Researcher: The site on this DUF4376 domain-containing protein from Rhodospirillales mixes nonpolar side chains with exposed backbone and positive charges. How does a 64-residue minibinder cover the greasy parts while satisfying the polar ones?

The target is: MPTITKIAKLTSPLRQIRFEAERRITKGIFVNGSPFRCDEVSSQRVGEIVQAFADELIDEDGVRFATAAGVLMTLTSEAQARLIFDAMRHYRQACLAVSAQLQTDPPTVISDDAHWPVPESVTV

The starting binder is: QKIDASKYKTLQERAAVLQKAYISMSSEEFDRSIALNKKKQAGKSFTEDEAFAATIEAVNEVLQ

Computed backbone of the complex, before any changes:
């Protein structure tokens, strides 16, 4: 009766697909050529910047923020912040959609770039 | 091959060379590049030109 225990120890392809999506979301998009994470925390922080611009809480000196590589940049308008925010959301949503689709019929090579969205590139 | 930071002056040129470099990296190289760049820039106030140069240094150290 050990067969069920052996099966339960196998890494499920569904878990592998979800892990691959999260890996790609965490690696993120490119902002001014530098990688920018699209995880939930990063998305929330950029969304807060967009809201702060919309509420006129940011003066003409703007706000500084950092990419995943630690590159500092300055946003001086709601439009710049929204451009980044929208690209982050689009990429995250695209990765999650591919994850859902692949989970219905898992491919042999889950990490093949051909399955997954190309990271967006934003210049501000 | 080492990237010469002084050859890239505009935002578009800098963004393109950096994106090309990061895309070419293995996962291990990518993580090392991020960590090195954070160290180079930690606790410092850099101009955009200085930050780009430091970023290129980190990329070059990883891709050697």
């Amino acid at each position: 009766m050990p067969t069920i225990t052996k099966i339960a120890k196998l890494t499920s392809p569904l878990r592998q697909i979800r892990f691959e999506a999260e890996r790609r979301i965490t690696k993120g998009i490119f902002v001014n050529g530098s990688p920018f994470r699209c995880d939930e925390v990063s998305s929330q922080r950029v969304g807060e910047i967009v809201q702060a611009f919309a509420d006129e809480l940011i003066d003409e000196d703007g706000v500084r923020f950092a990419t995943a590589a630690g590159v500092l940049m300055t946003l001086t308008s709601e439009a710049q912040a929204r451009l980044i925010f929208d690209a982050m959301r689009h990429y995250r949503q695209a990765c999650l959609a591919v994850s859902a689709q692949l989970q219905t019929d898992p491919p042999t090579v889950i990490s093949d770039d051909a399955h997954w969205p190309v990271p967006e590139s934003v210049t501000v | 091959q080492k990237i010469d930071a002084s050859k890239y002056k505009t935002l578009q040129e800098r963004a393109a060379v950096l994106q090309k470099a990061y895309i070419s990296m293995s996962s291990e190289e990518f993580d090392r590049s991020i960590a090195l760049n954070k160290k180079k820039q930690a606790g410092k106030s850099f101009t955009e030109d200085e930050a780009f140069a430091a970023t290129i240094e980190a990329v070059n150290e990883v891709l050697q």

Modeller: It approaches with its first two helices. All structures and binding outcomes here are computed, and none comes from an assay.

Researcher: Take Q19D with F30Y. Binder Q19 lies against target F30 and hydrogen-bonds to target S121, while the binder's own F30 touches target K27 and P35. What is the effect on binding?

Modeller: Predicted binding suffers, and no reliable pose emerges. Aspartate may be too short to reach target S121, or the added hydroxyl may fit poorly.

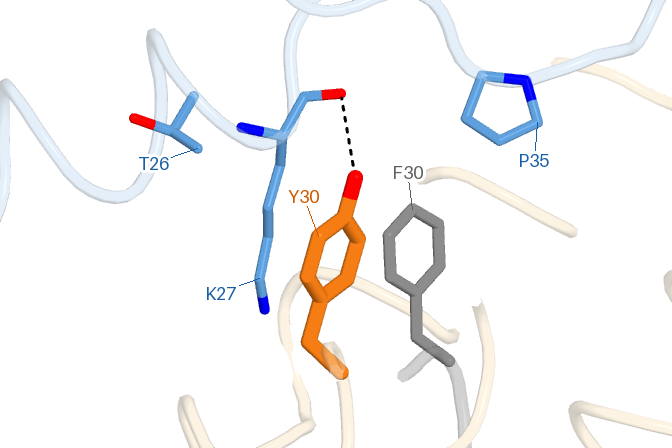
F30Y beside target T26, K27 and P35, with the old side chain gray, the new one orange and target residues blue. In every panel, a dashed line is a polar contact in that particular model; a bond that most other predictions lack is treated as absent in the text.

Researcher: Binder L18 rests on target G33. Does L18F with Q19M weaken or strengthen the association?

Modeller: It weakens it in the prediction, leaving the placement uncertain. Methionine cannot match glutamine's hydrogen bonding, and phenylalanine may crowd the target backbone.

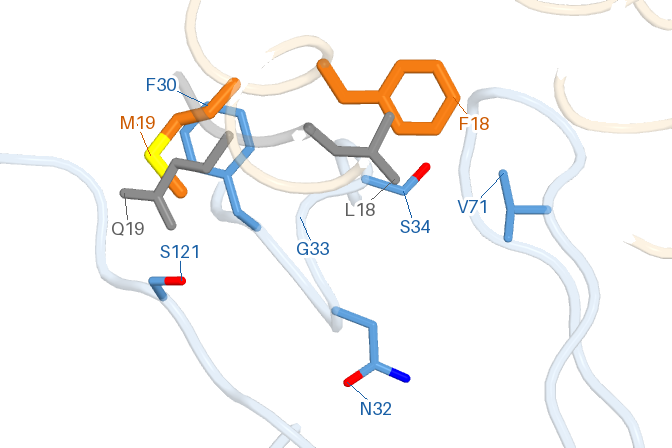
Q19M and L18F with target F30, N32, G33 and S121.

Researcher: Binder I23 contacts target F30, and binder Q41 grazes target G70 and V71. In what direction, if any, do I23E and Q41R move binding?

Modeller: Predicted binding stays about level, so the start remains the current lead. E23 still touches target F30, and R41 meets target G70 and hydrogen-bonds to its backbone, for no net gain.

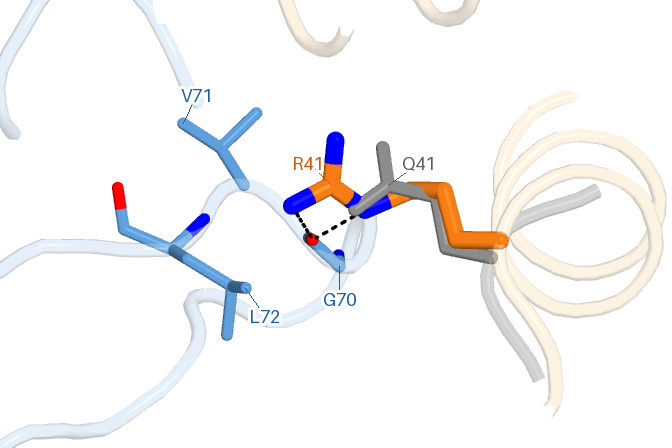
Q41R near target G70, V71 and L72.

Researcher: Binder A15 sits against target N32. With A15P and Q19L, does the mutant hold on as well?

Modeller: No, it is predicted to hold less well, with no dependable pose. Proline probably disturbs the first helix, and leucine cannot hydrogen-bond to target S121.

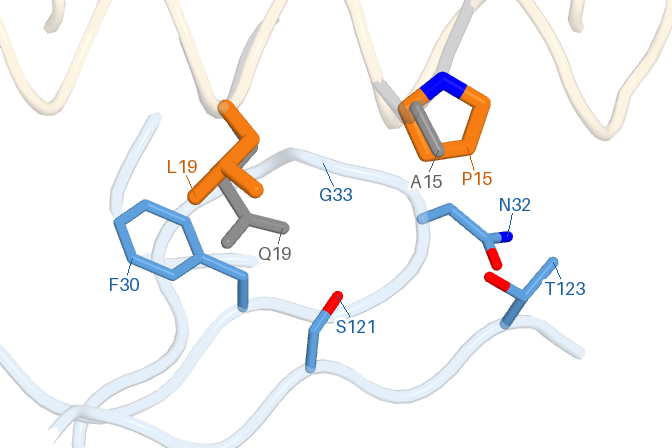
Q19L and A15P laid onto the earlier pose, near target F30, N32 and S121.

Researcher: Binder L11 touches target N32 and T123. Does L11S with Q19L strengthen or weaken the complex?

Modeller: It weakens the modelled complex, and the docking is unclear. Serine offers less packing surface, though Q19L, shared with the previous mutant, could be enough to explain it.

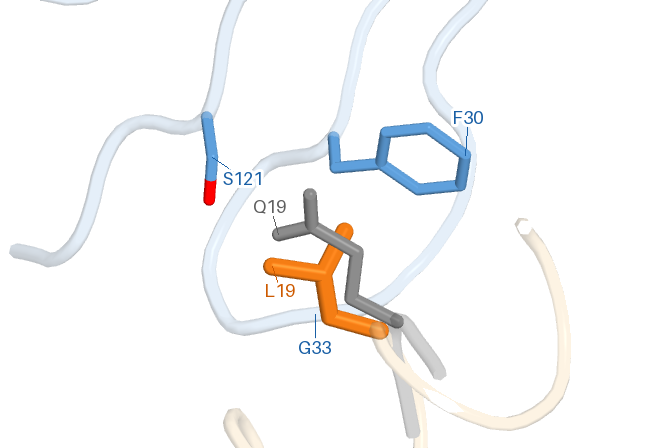
Q19L with target F30, G33 and S121.

Researcher: Binder K38 touches target A69, close to the like charge of target R37. What is the effect of K38E, with A15R at the target N32 contact?

Modeller: Predicted binding suffers, and no convincing pose forms. The charge reversal looks attractive on paper, but arginine may be too bulky for alanine's place. Their effects cannot be separated.

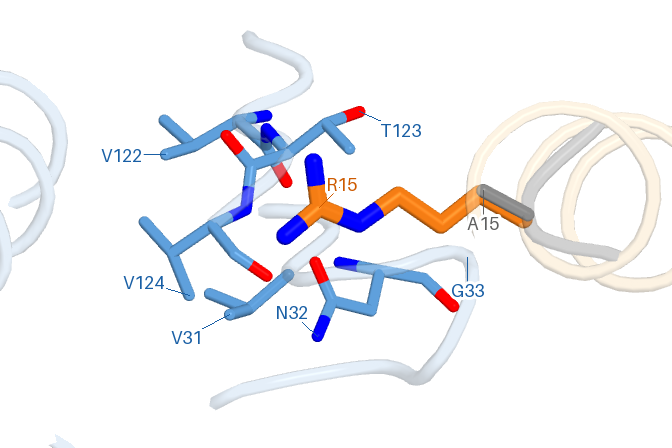
A15R laid onto the earlier pose, near target N32, G33 and T123.

Researcher: Q19E changes the contact with target F30 and S121, and F52Y changes a third-helix residue with no steady target contact. Is the association weaker or stronger?

Modeller: Stronger, by prediction, and this becomes the current lead. E19 keeps both contacts, while Y52 stays off the interface. Glutamate has glutamine's reach and may accept the hydrogen bond more strongly, but either mutation could be responsible.

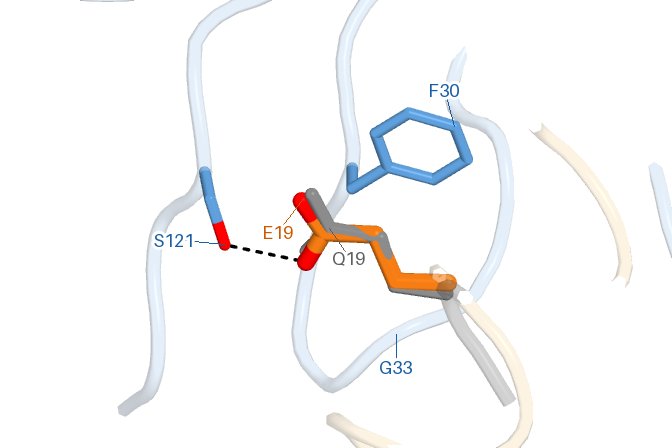
Q19E with target F30, G33 and S121.

Researcher: In that lead, binder S27 hydrogen-bonds to target R23. Which way do E19D and S27G move binding?

Modeller: Sharply downward in the prediction, with no trustworthy pose. Aspartate keeps the charge but is a carbon shorter, which suggests reach matters. Glycine also removes the hydroxyl and may loosen the second helix.

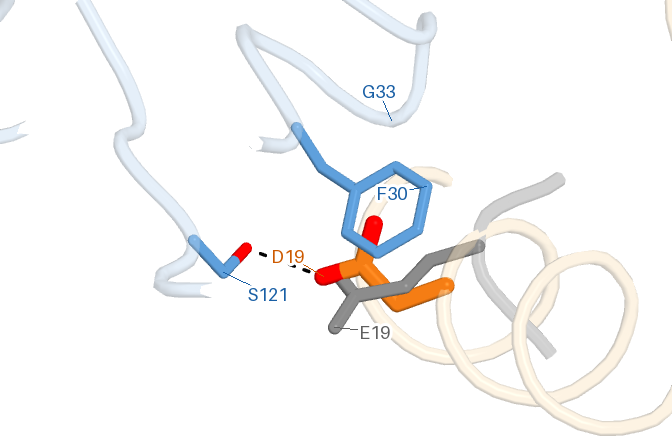
E19D with target F30, G33 and S121.

Researcher: Binder N37 touches target A69 and hydrogen-bonds to its backbone. With N37V, and S27W at the target R23 contact, does the binder hold on as well?

Modeller: No, its predicted hold is poorer. W27 lies against target R23, T26 and K27, and V37 still touches target A69, but both hydrogen bonds are gone. The added packing apparently does not compensate.

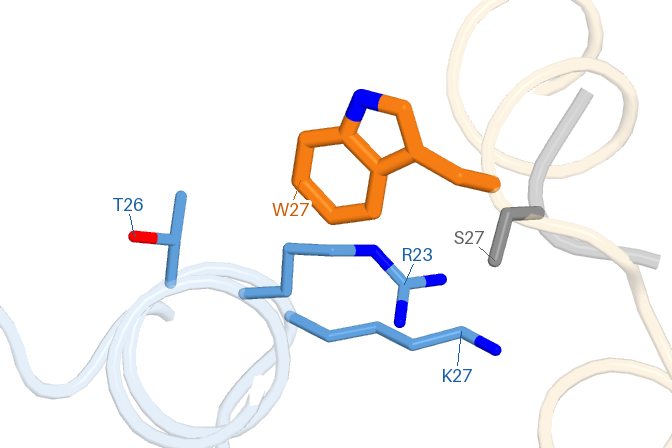
S27W with target R23, T26 and K27.

Researcher: L11Y and A15S change both binder residues lying against target N32. Do they strengthen or weaken the complex?

Modeller: They greatly weaken the predicted complex, and its geometry is unresolved. Tyrosine may be too large here, and serine favors a helix less than alanine does.

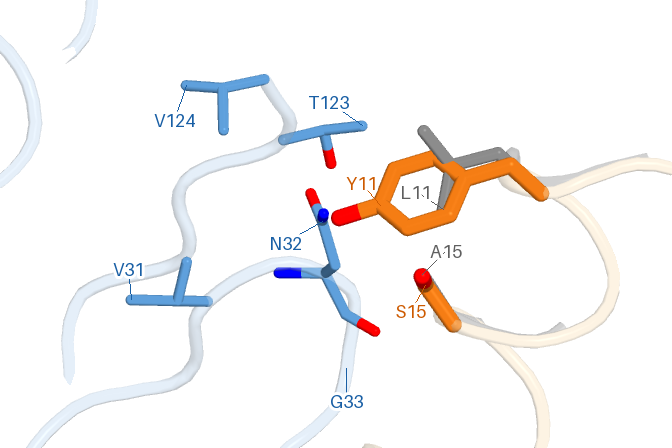
L11Y and A15S laid onto the earlier pose, near target N32, G33 and T123.

Researcher: Binder V17 has no steady target contact, while its neighbor L18 covers target G33. What is the effect of V17A with L18V?

Modeller: Predicted binding suffers badly, with no clear placement. Valine may fall short of the glycine where phenylalanine may overfill the space, and alanine could thin the binder's own packing.

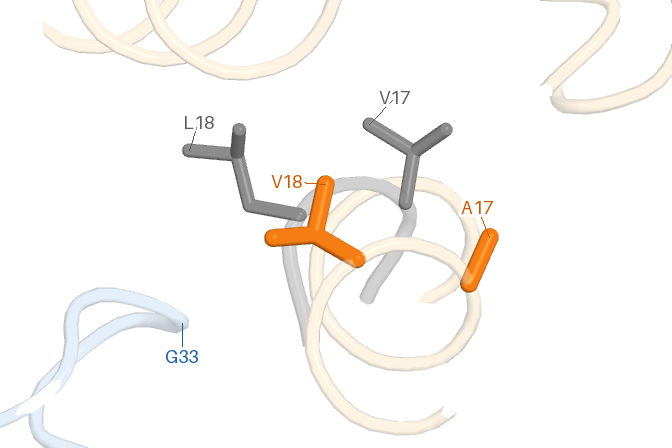
L18V and V17A with target G33.

Researcher: I23P changes a contact with target F30, and N37V the one with target A69. Do they weaken or strengthen the association?

Modeller: They weaken it greatly in the prediction, and no credible pose remains. Proline likely distorts the first helix, and valine has no side-chain donor for the target backbone.

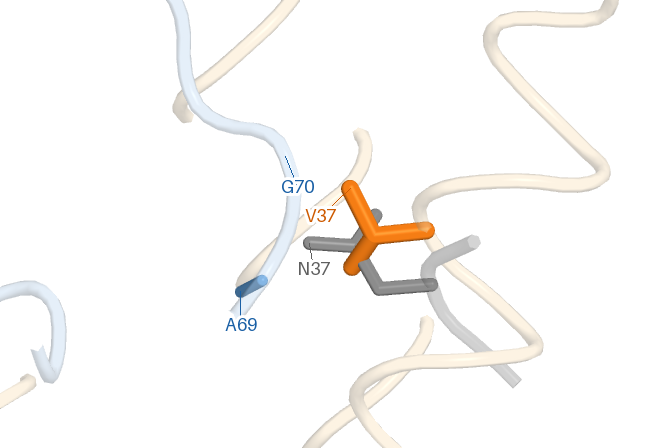
N37V near target A69 and G70.

Researcher: Binder Y22 lies against target F30 and P35. Where does Y22F take binding, together with E19M at the target S121 contact?

Modeller: Steeply downward, as modelled, with the pose in doubt. Position 19 again loses its polar tip, so I cannot tell whether the tyrosine hydroxyl matters.

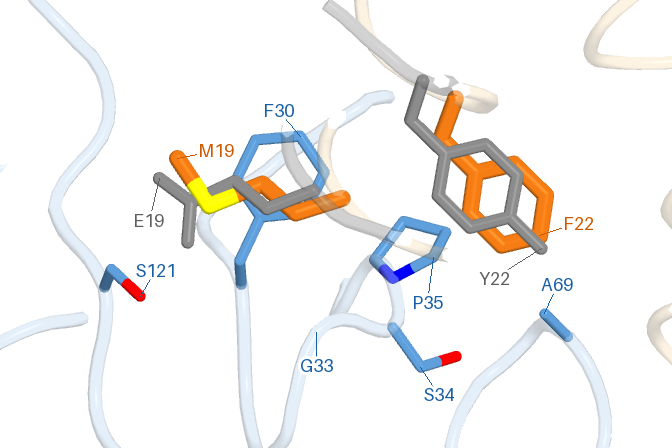
Y22F and E19M with target F30, P35 and S121.

Researcher: I23N changes the residue beside target F30, and A54I a third-helix residue without steady target contact. Does this mutant hold on as well?

Modeller: Yes, and it is predicted to hold far better, becoming the current lead. N23 still touches target F30, and I54 stays off the interface. Binder K38 now rests on target A69 and is no longer close to target R37, while binder N37 loses its hydrogen bond. Less repulsion or a firmer binder core may help, but the contacts do not clearly explain so large a gain.

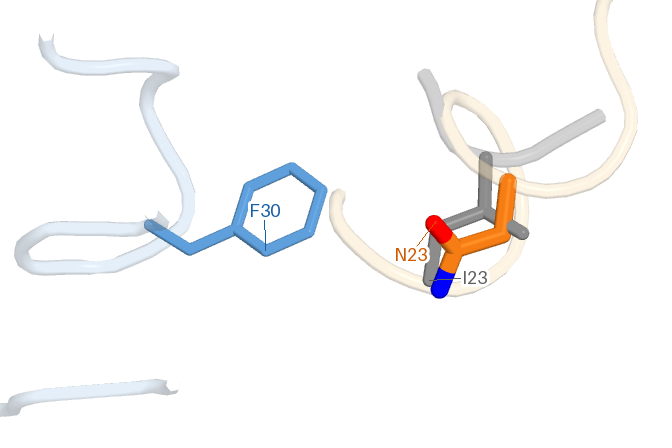
I23N beside target F30.

Researcher: Binder F30 touches target K27 and P35, and binder Q41 skims target A69, G70 and V71. Does F30K with Q41E strengthen or weaken the complex?

Modeller: It greatly weakens the computed complex, leaving no settled pose. Lysine gives up the ring and would bring positive charge near target K27, a plausible cause, though Q41E may contribute.

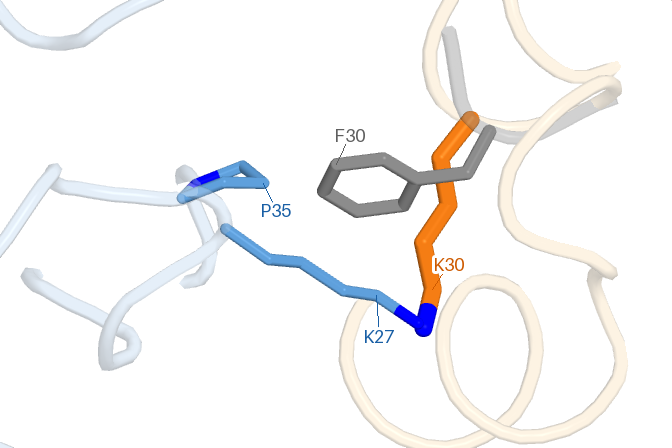
F30K laid onto the earlier pose, near target K27 and P35.

Researcher: Binder I34 contacts target P35, A68 and A69, while binder A58 has no steady target contact. What is the effect of I34V with A58V?

Modeller: Predicted binding improves, and both are kept. V34 retains target P35 and A68 but leaves A69, and V58 stays off the interface. Binder N37 regains its hydrogen bond to the target A69 backbone, and binder K38 reaches target G70. The smaller side chain may let the helix settle closer, though A58V could act through the fold.

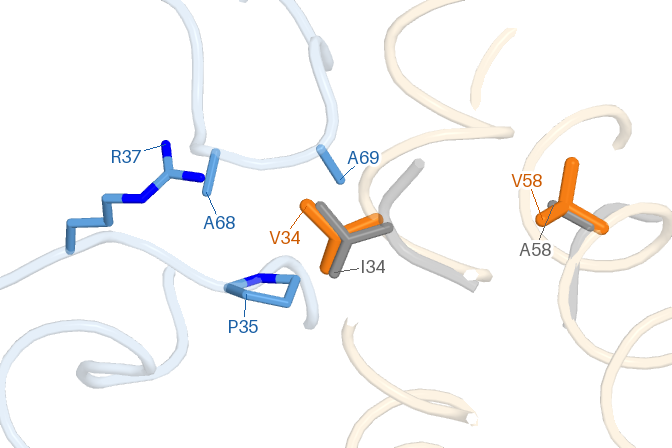
I34V and A58V with target P35, R37, A68 and A69.

Researcher: Which design is best overall?

Modeller: That one, carrying Q19E, I23N, I34V, F52Y, A54I and A58V. It is predicted to bind far better than the start, with a confidently modelled interface.

Its sequence is: QKIDASKYKTLQERAAVLEKAYNSMSSEEFDRSVALNKKKQAGKSFTEDEAYAITIEVVNEVLQ

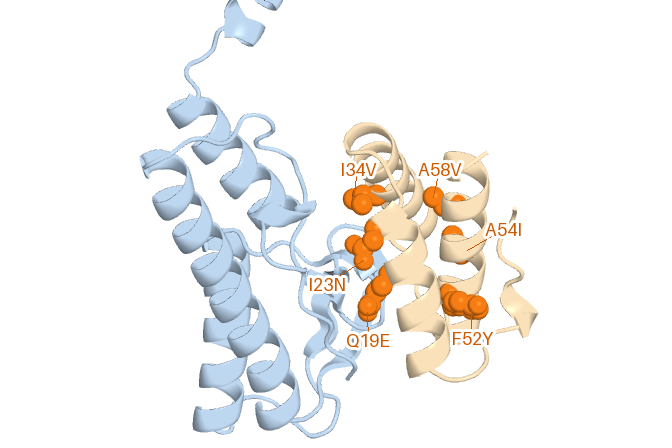
The final complex, with the target pale blue, the binder pale orange and side chains that differ from the start as orange spheres.

Researcher: What does this target want from a binder?

Modeller: On the first helix, the predictions favor L11, a small A15 and L18 along target N32 and G33, with Y22 against target F30 and P35. Position 19 seems to need a polar side chain of glutamate's length to reach target S121, while position 23 can be polar and still touch target F30.

On the second helix, they favor S27 bonding to target R23, an aromatic F30 and a compact, nonpolar V34 around target P35, and N37 and K38 bonding to the target A69 backbone. Larger nonpolar residues at 54 and 58 accompany predicted gains without steadily touching the target.

The mutations all come in pairs, so individual preferences are inferences. With that caveat, the predictions argue against proline in the first helix, a short or nonpolar residue at 19, resizing 11, 15 or 18, lysine at 30, and trading the hydrogen bonds at 27 and 37 for packing.